# Interface Edits in an Antibody Fv Directed at a Streptomyces Carrier Domain-Containing Protein

The target is a carrier domain-containing protein from Streptomyces, and the sequence studied may represent a single domain of it. The site combines helical surfaces with a connecting loop that offers exposed backbone and two glutamates.

Target sequence: MADQRITEISDLLEIPLYDRREALQELVTHELKSALLMEDDEYLAPDSVFFELGLTSLQLSEIKYTLDKALGCELEVAQLFNRPTVEQLVSYLSEHVIAEAFADPDADLRR

Starting Fv: VH: QVQLVQSGAEVKKPGASVKVSCKASGYTFTDFSIHWVRQAPGQGLEWMGYINPDSGITKYNEKFRGKATMTSDTSASTAYMELSSLRSDDTAVYYCARSLRDSSAFAYWGQGTTVTVSS VL: DIVMTQSPSTLSASVGDRVTITCKASQDVIIFLAWYQQKPGKAPKLLISDATNLASGVPSRFSGSGSGTEFTLTISSLQPDDFATYFCQQYLLTPYTFGQGTKLEIK

Numbering is sequential along each chain and follows no antibody scheme, and binder residues are marked VH or VL. All structures and binding effects described here are computed rather than measured.

At the outset, the VH loops meet target K64, Y65, K69 and the loop between G72 and E76, while the VL loops cover target E76, V77, A78 and F81. Each round modifies the template, meaning the best design so far.

## Round 1: VL D50K

VL D50K reverses the charge of a CDR-L2 aspartate that has no persistent contact with the target. The edit yields a binder predicted to grip the target less firmly than the template, and it is dropped. The variant cannot be placed reliably on the target, so contacts do not explain the loss.

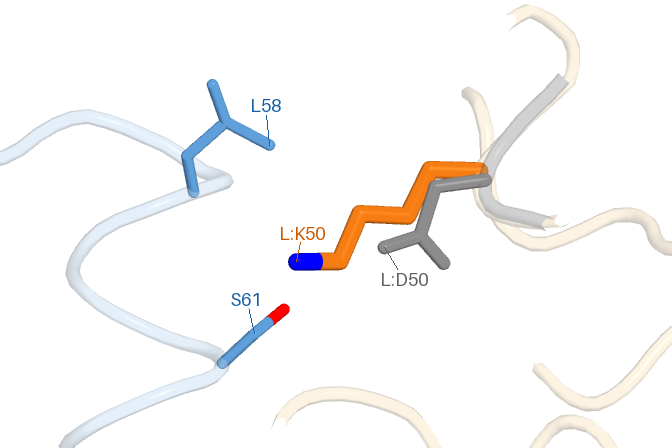
VL D50K is shown near target L58 and S61, with the old side chain in gray, the new one in orange and target residues in blue. Dashes in these pictures mark polar contacts in a single prediction; the text goes by what most predictions agree on, which may be fewer bonds.

## Round 2: VH Y50I

VH Y50I replaces a CDR-H2 tyrosine that lies against target E74 and hydrogen-bonds to its backbone. Once the edit is made, the binder is expected to hold the target more loosely, and the template stands. No dependable binding geometry emerges, although a β-branched, wholly nonpolar side chain may fit poorly beside this glutamate.

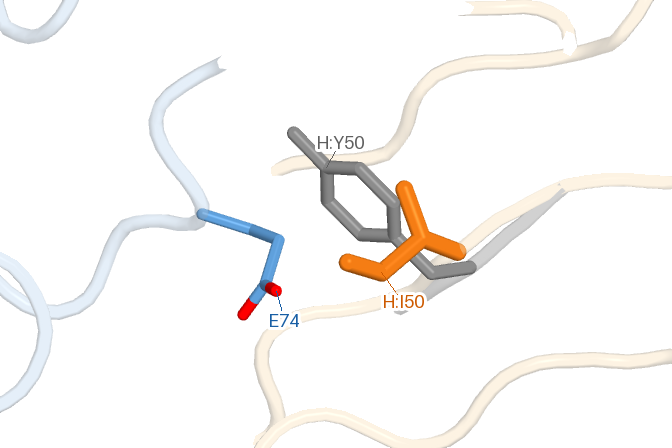
VH Y50I is overlaid on the template's pose beside target E74.

## Round 3: VH I57L + VL F32H

VH I57L alters a CDR-H2 residue that grazes target G72 and V97, and VL F32H replaces a CDR-L1 ring resting on target V77 and F81. Swapped into the template, the pair impairs predicted binding and is set aside. The new contacts are uncertain. Polar histidine plausibly suits the hydrophobic patch less well than phenylalanine, but the effects of the two edits cannot be separated.

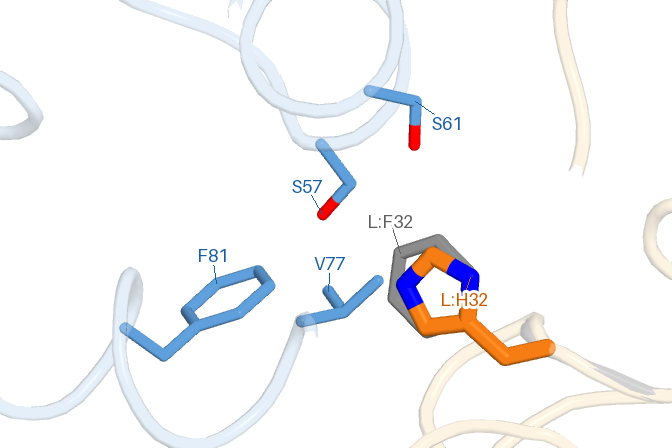
VL F32H is overlaid on the template's pose among target S57, S61, V77 and F81.

## Round 4: VH H35N + VL L93Y

VH H35N shortens a CDR-H1 residue touching target E74, while VL L93Y enlarges a CDR-L3 residue touching target A78. Together they yield a binder with a weaker computed grip than the template, so neither is kept. Tyrosine might crowd the surface around target A78, though without a reliable model of the complex either edit could be responsible.

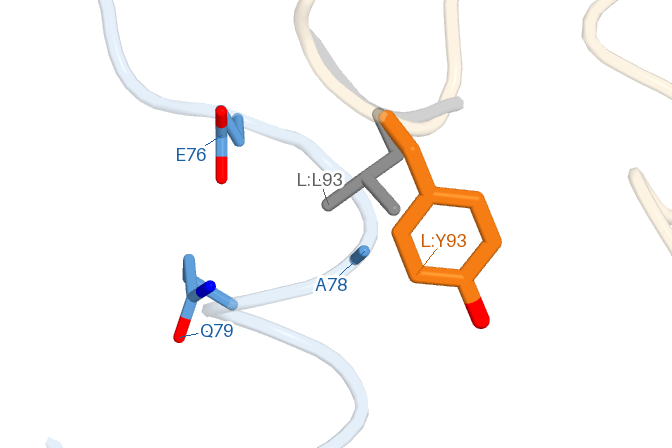
VL L93Y is overlaid on the template's pose near target E76, A78 and Q79.

## Round 5: VH N52V

VH N52V replaces a CDR-H2 asparagine that sits on target G72 and hydrogen-bonds to the backbone of G72 and C73. With this edit, the binder is predicted to grip more tightly than the template does, and it becomes the new template.

Valine gives up the hydrogen bonds and nestles against both target residues, while VH H35 loses contact with target E74. Burying an amide costs its interactions with water, so a compact nonpolar group may cover this part of the loop at a lower cost.

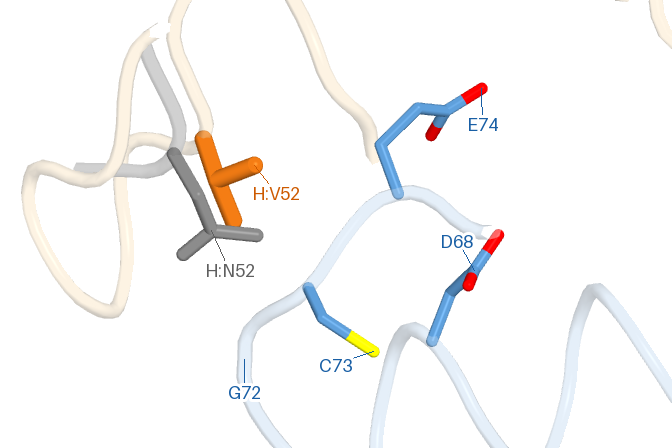
VH N52V is shown with target D68, G72, C73 and E74.

## Round 6: VH S55Q + VL T94R

VH S55Q lengthens a CDR-H2 serine that touches target G72 and hydrogen-bonds to its backbone. VL T94R replaces a CDR-L3 threonine that holds target E76 through packing and through side-chain and backbone hydrogen bonds. Introduced into the template, the pair weakens modelled binding and is discarded.

Glutamine still touches target G72 but forms no hydrogen bond. Arginine reaches the backbone of target E74 and keeps the packing and backbone bond to E76, but the side-chain bond to E76 disappears. Also lost are the salt bridge from VH K59 to target E76 and a backbone bond from VL L92 to target V77. One or both longer side chains seem to disturb a closely fitted polar network.

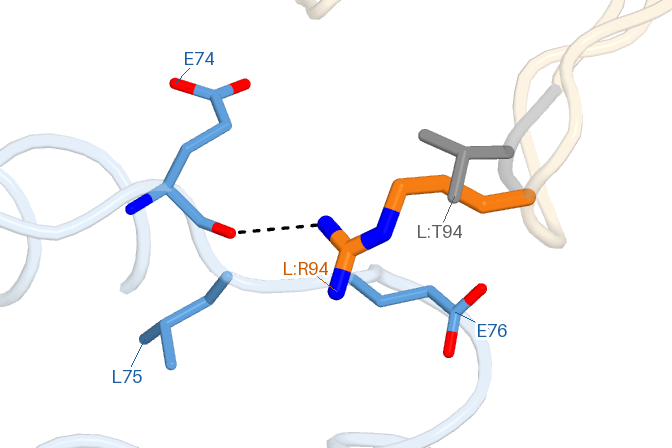
VL T94R is shown with target E74, L75 and E76.

## Round 7: VH Y50F

VH Y50F removes the hydroxyl from the tyrosine that contacts target E74 and bonds to its backbone. The resulting binder is predicted to grip about as firmly as the template, which is retained. The ring still rests on target E74, and VH S33 now presses against that residue too. The lost hydrogen bond therefore appears dispensable.

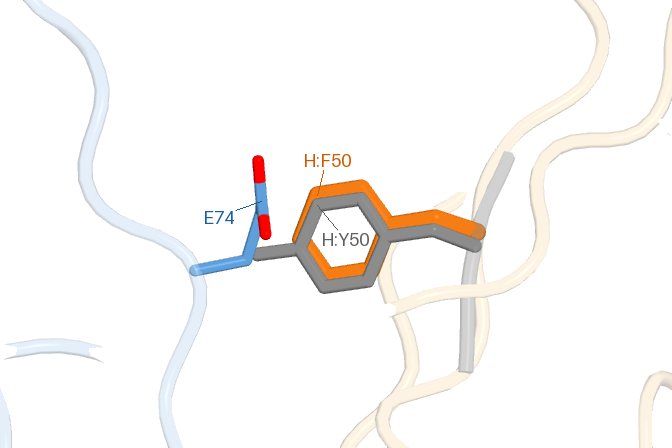
VH Y50F is shown beside target E74.

## Round 8: VH Y50K

VH Y50K exchanges the same tyrosine, next to target E74, for a flexible cation. Once it is made, the binder is expected to grip far more loosely than the template, and the edit is rejected. No trustworthy bound structure is obtained. A nearby glutamate does not guarantee a salt bridge, and the lysine may be partly buried without a well-placed partner.

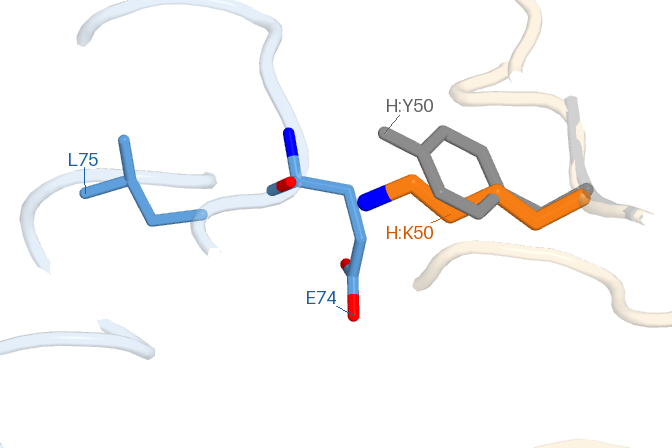
VH Y50K is overlaid on the template's pose near target E74 and L75.

## Round 9: VH R101H

VH R101H replaces a CDR-H3 arginine lying against target Y65. Swapped into the template, it leaves predicted binding essentially unaltered and is not adopted. Histidine preserves that contact, although the backbone bond between VL L92 and target V77 is lost. Either flat group can apparently cover the tyrosine.

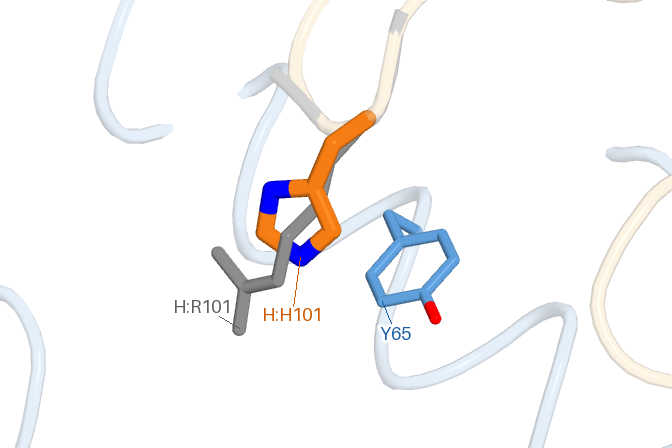
VH R101H is shown beside target Y65.

## Round 10: VH D54K

VH D54K reverses the charge of a CDR-H2 aspartate that only brushes target K69 and G72. It yields a binder computed to grip more firmly than the template, and it is carried forward.

Lysine forms a salt bridge with target E8, hydrogen-bonds to the backbone of target K69 and lies along G72. Its reach and positive charge probably let it engage partners unavailable to the short aspartate.

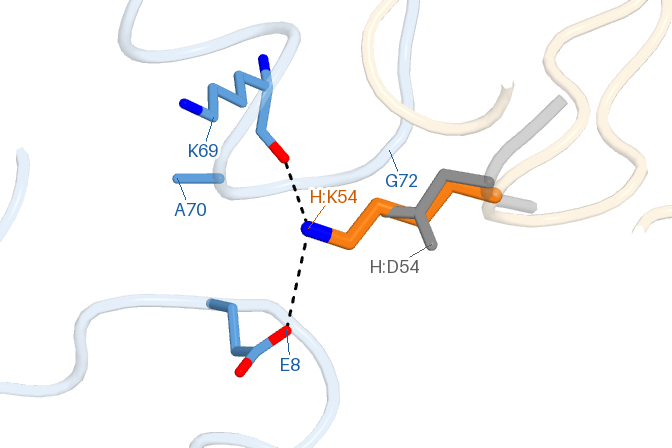
VH D54K is shown with target E8, K69, A70 and G72.

## Round 11: VH S33H + VH S55H

VH S33H + VH S55H enlarges two serines, the first hydrogen-bonded from CDR-H1 to target E74 and the second to the backbone of target G72, which it also touches. With both edits in place, the predicted grip is far looser, and the template stands. The bound arrangement is unresolved. The rings may be too bulky for these close approaches, but neither can be blamed individually.

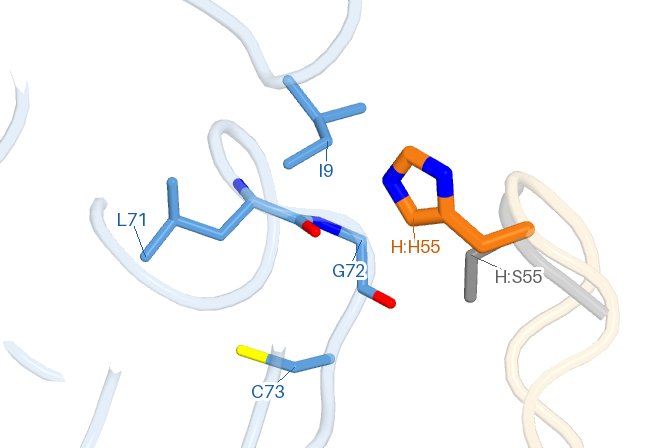
VH S55H is overlaid on the template's pose among target I9, L71, G72 and C73.

## Round 12: VH Y50N + VH R101N

VH Y50N removes the ring and hydroxyl that engage target E74. VH R101N removes an arginine that, in this template, both covers target Y65 and forms a salt bridge with target E62. Introduced together, they scarcely alter computed binding, and the template is kept.

The asparagines only skim target E74 and Y65, respectively, so the contacts do not account for this tolerance. Unless the edits offset one another, neither large side chain seems essential.

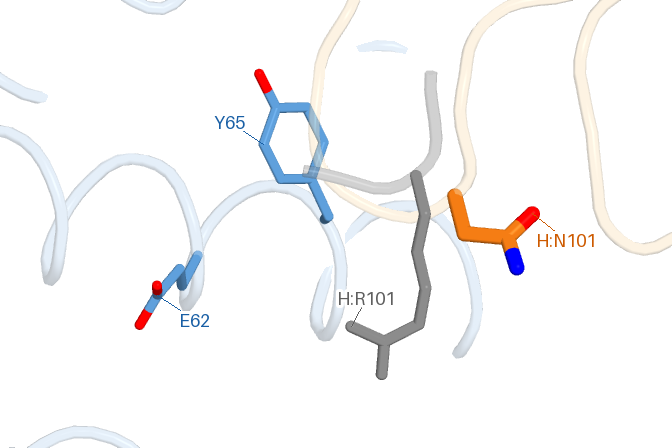
VH R101N is shown with target E62 and Y65.

## Round 13: VH K59Y + VL L92A

VH K59Y replaces the CDR-H2 lysine paired with target E76. VL L92A trims a CDR-L3 leucine that rests on target V77 and A78 and shares backbone hydrogen bonds with both. The pair yields a binder predicted to grip more firmly, which becomes the template.

The tyrosine makes no lasting target contact, and the alanine retains only the backbone bond to target A78. Nearby, VL I30 gains contact with target A78, and VL L93 with target E76 and Q79. Meanwhile, VH Y50 loses its hydrogen bond and VH K54 its contact with target G72. The smaller residue may let the VL loops settle closer, although the gain cannot be assigned to either edit.

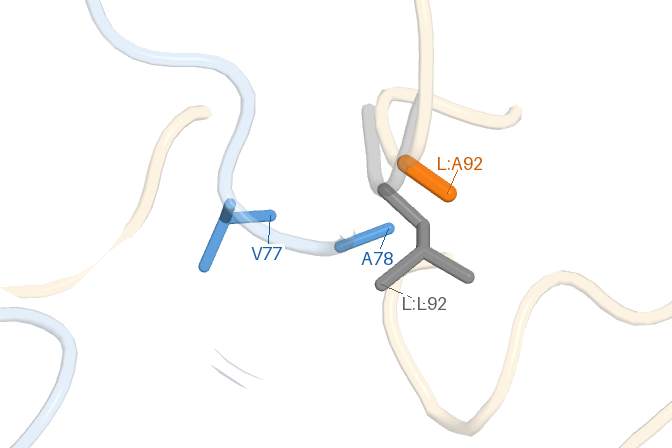
VL L92A is shown with target V77 and A78.

## Round 14: VL L93E

VL L93E puts an acid in place of the leucine now spanning target E76, A78 and Q79. Once it is made, the binder is expected to grip more loosely than the template, so leucine stays. Glutamate makes only glancing contact with target E76. Lost packing and repulsion between the acids probably outweigh the relief of a separate like-charge approach between VH D102 and target E62.

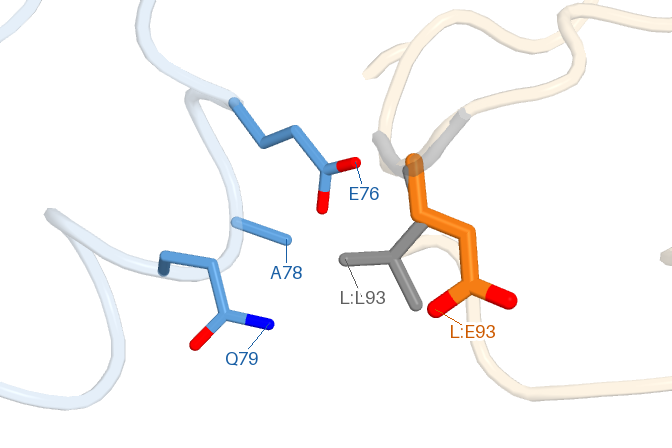
VL L93E is shown with target E76, A78 and Q79.

## Round 15: VH V52N

VH V52N restores asparagine where valine covers target G72 and C73. Swapped into the template, it severely impairs predicted binding, and valine is retained.

Asparagine touches only target G72 and does not recover its original hydrogen bonds. VH K54 gains contacts with target I9 and G72, and VH D102 no longer crowds the charge of target E62, but these shifts do not compensate. An amide buried without partners is a likely cause, consistent with round 5.

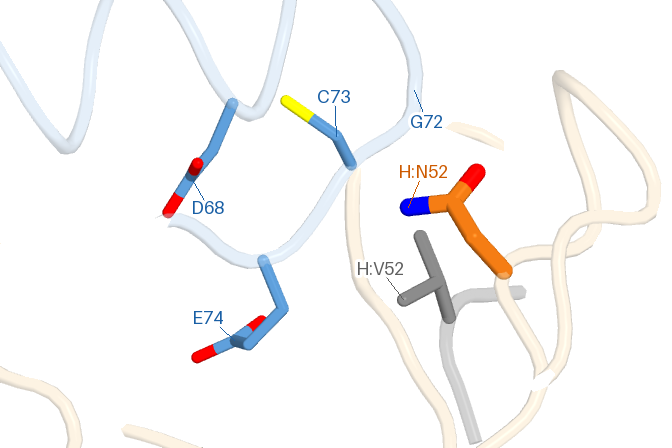
VH V52N is shown with target D68, G72, C73 and E74.

## Round 16: VL I30Y

VL I30Y enlarges a CDR-L1 isoleucine seated on target A78 and F81. It yields a binder modelled to grip less firmly than the template and is not kept.

Tyrosine preserves both contacts and adds a hydrogen bond to target N82. In addition, VH Y50 regains its bond to the backbone of target E74, and VH K54 leans on target K69. These added contacts leave the loss unexplained.

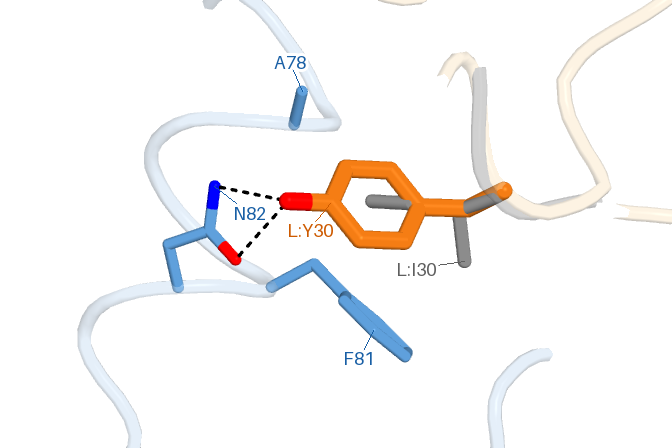
VL I30Y is shown with target A78, F81 and N82.

## The Resulting Design and the Target's Preferences

The best design is the template from round 13, carrying VH N52V + VH D54K + VH K59Y + VL L92A. It is predicted to bind far better than the starting Fv, and its interface is modelled with confidence.

Final Fv: VH: QVQLVQSGAEVKKPGASVKVSCKASGYTFTDFSIHWVRQAPGQGLEWMGYIVPKSGITYYNEKFRGKATMTSDTSASTAYMELSSLRSDDTAVYYCARSLRDSSAFAYWGQGTTVTVSS VL: DIVMTQSPSTLSASVGDRVTITCKASQDVIIFLAWYQQKPGKAPKLLISDATNLASGVPSRFSGSGSGTEFTLTISSLQPDDFATYFCQQYALTPYTFGQGTKLEIK

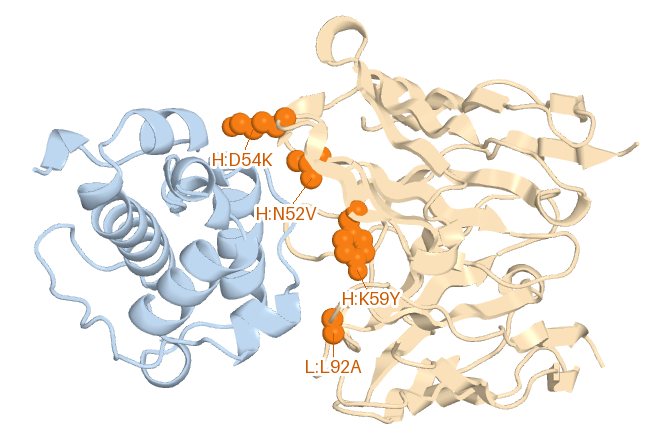
The final complex is shown with the target in pale blue, the binder in pale orange and the side chains that differ from the start as orange spheres.

Around target G72 and C73, the predictions favor compact, nonpolar valine at VH 52 and a long cation at VH 54. That lysine still bonds to the backbone of target K69 in the final model, though its salt bridge to target E8 is absent. Small hydroxyl residues appear suited to VH 33, VH 55 and VL 94, where they bond to target E74, G72 and E76, respectively, but their larger replacements are tested only in pairs.

Across target E76 to F81, the predictions favor hydrophobic VL I30 and VL L93 and, less certainly, VL F32. Alanine at VL 92 suffices for a backbone bond and is favored jointly with VH Y59. VH D31 and VH F32 cover target Y65, with the aspartate also pairing with target K69, but neither is varied. VH 101 tolerates histidine and VH 50 phenylalanine, and the two accept asparagine together.

The predictions disfavor lysine or isoleucine at VH 50, asparagine at VH 52, lysine at VL 50, glutamate at VL 93 and tyrosine at VL 30. Overall, they appear to reward a close fit to the target loop and its neighboring hydrophobic patch more consistently than added hydrogen bonds or charge.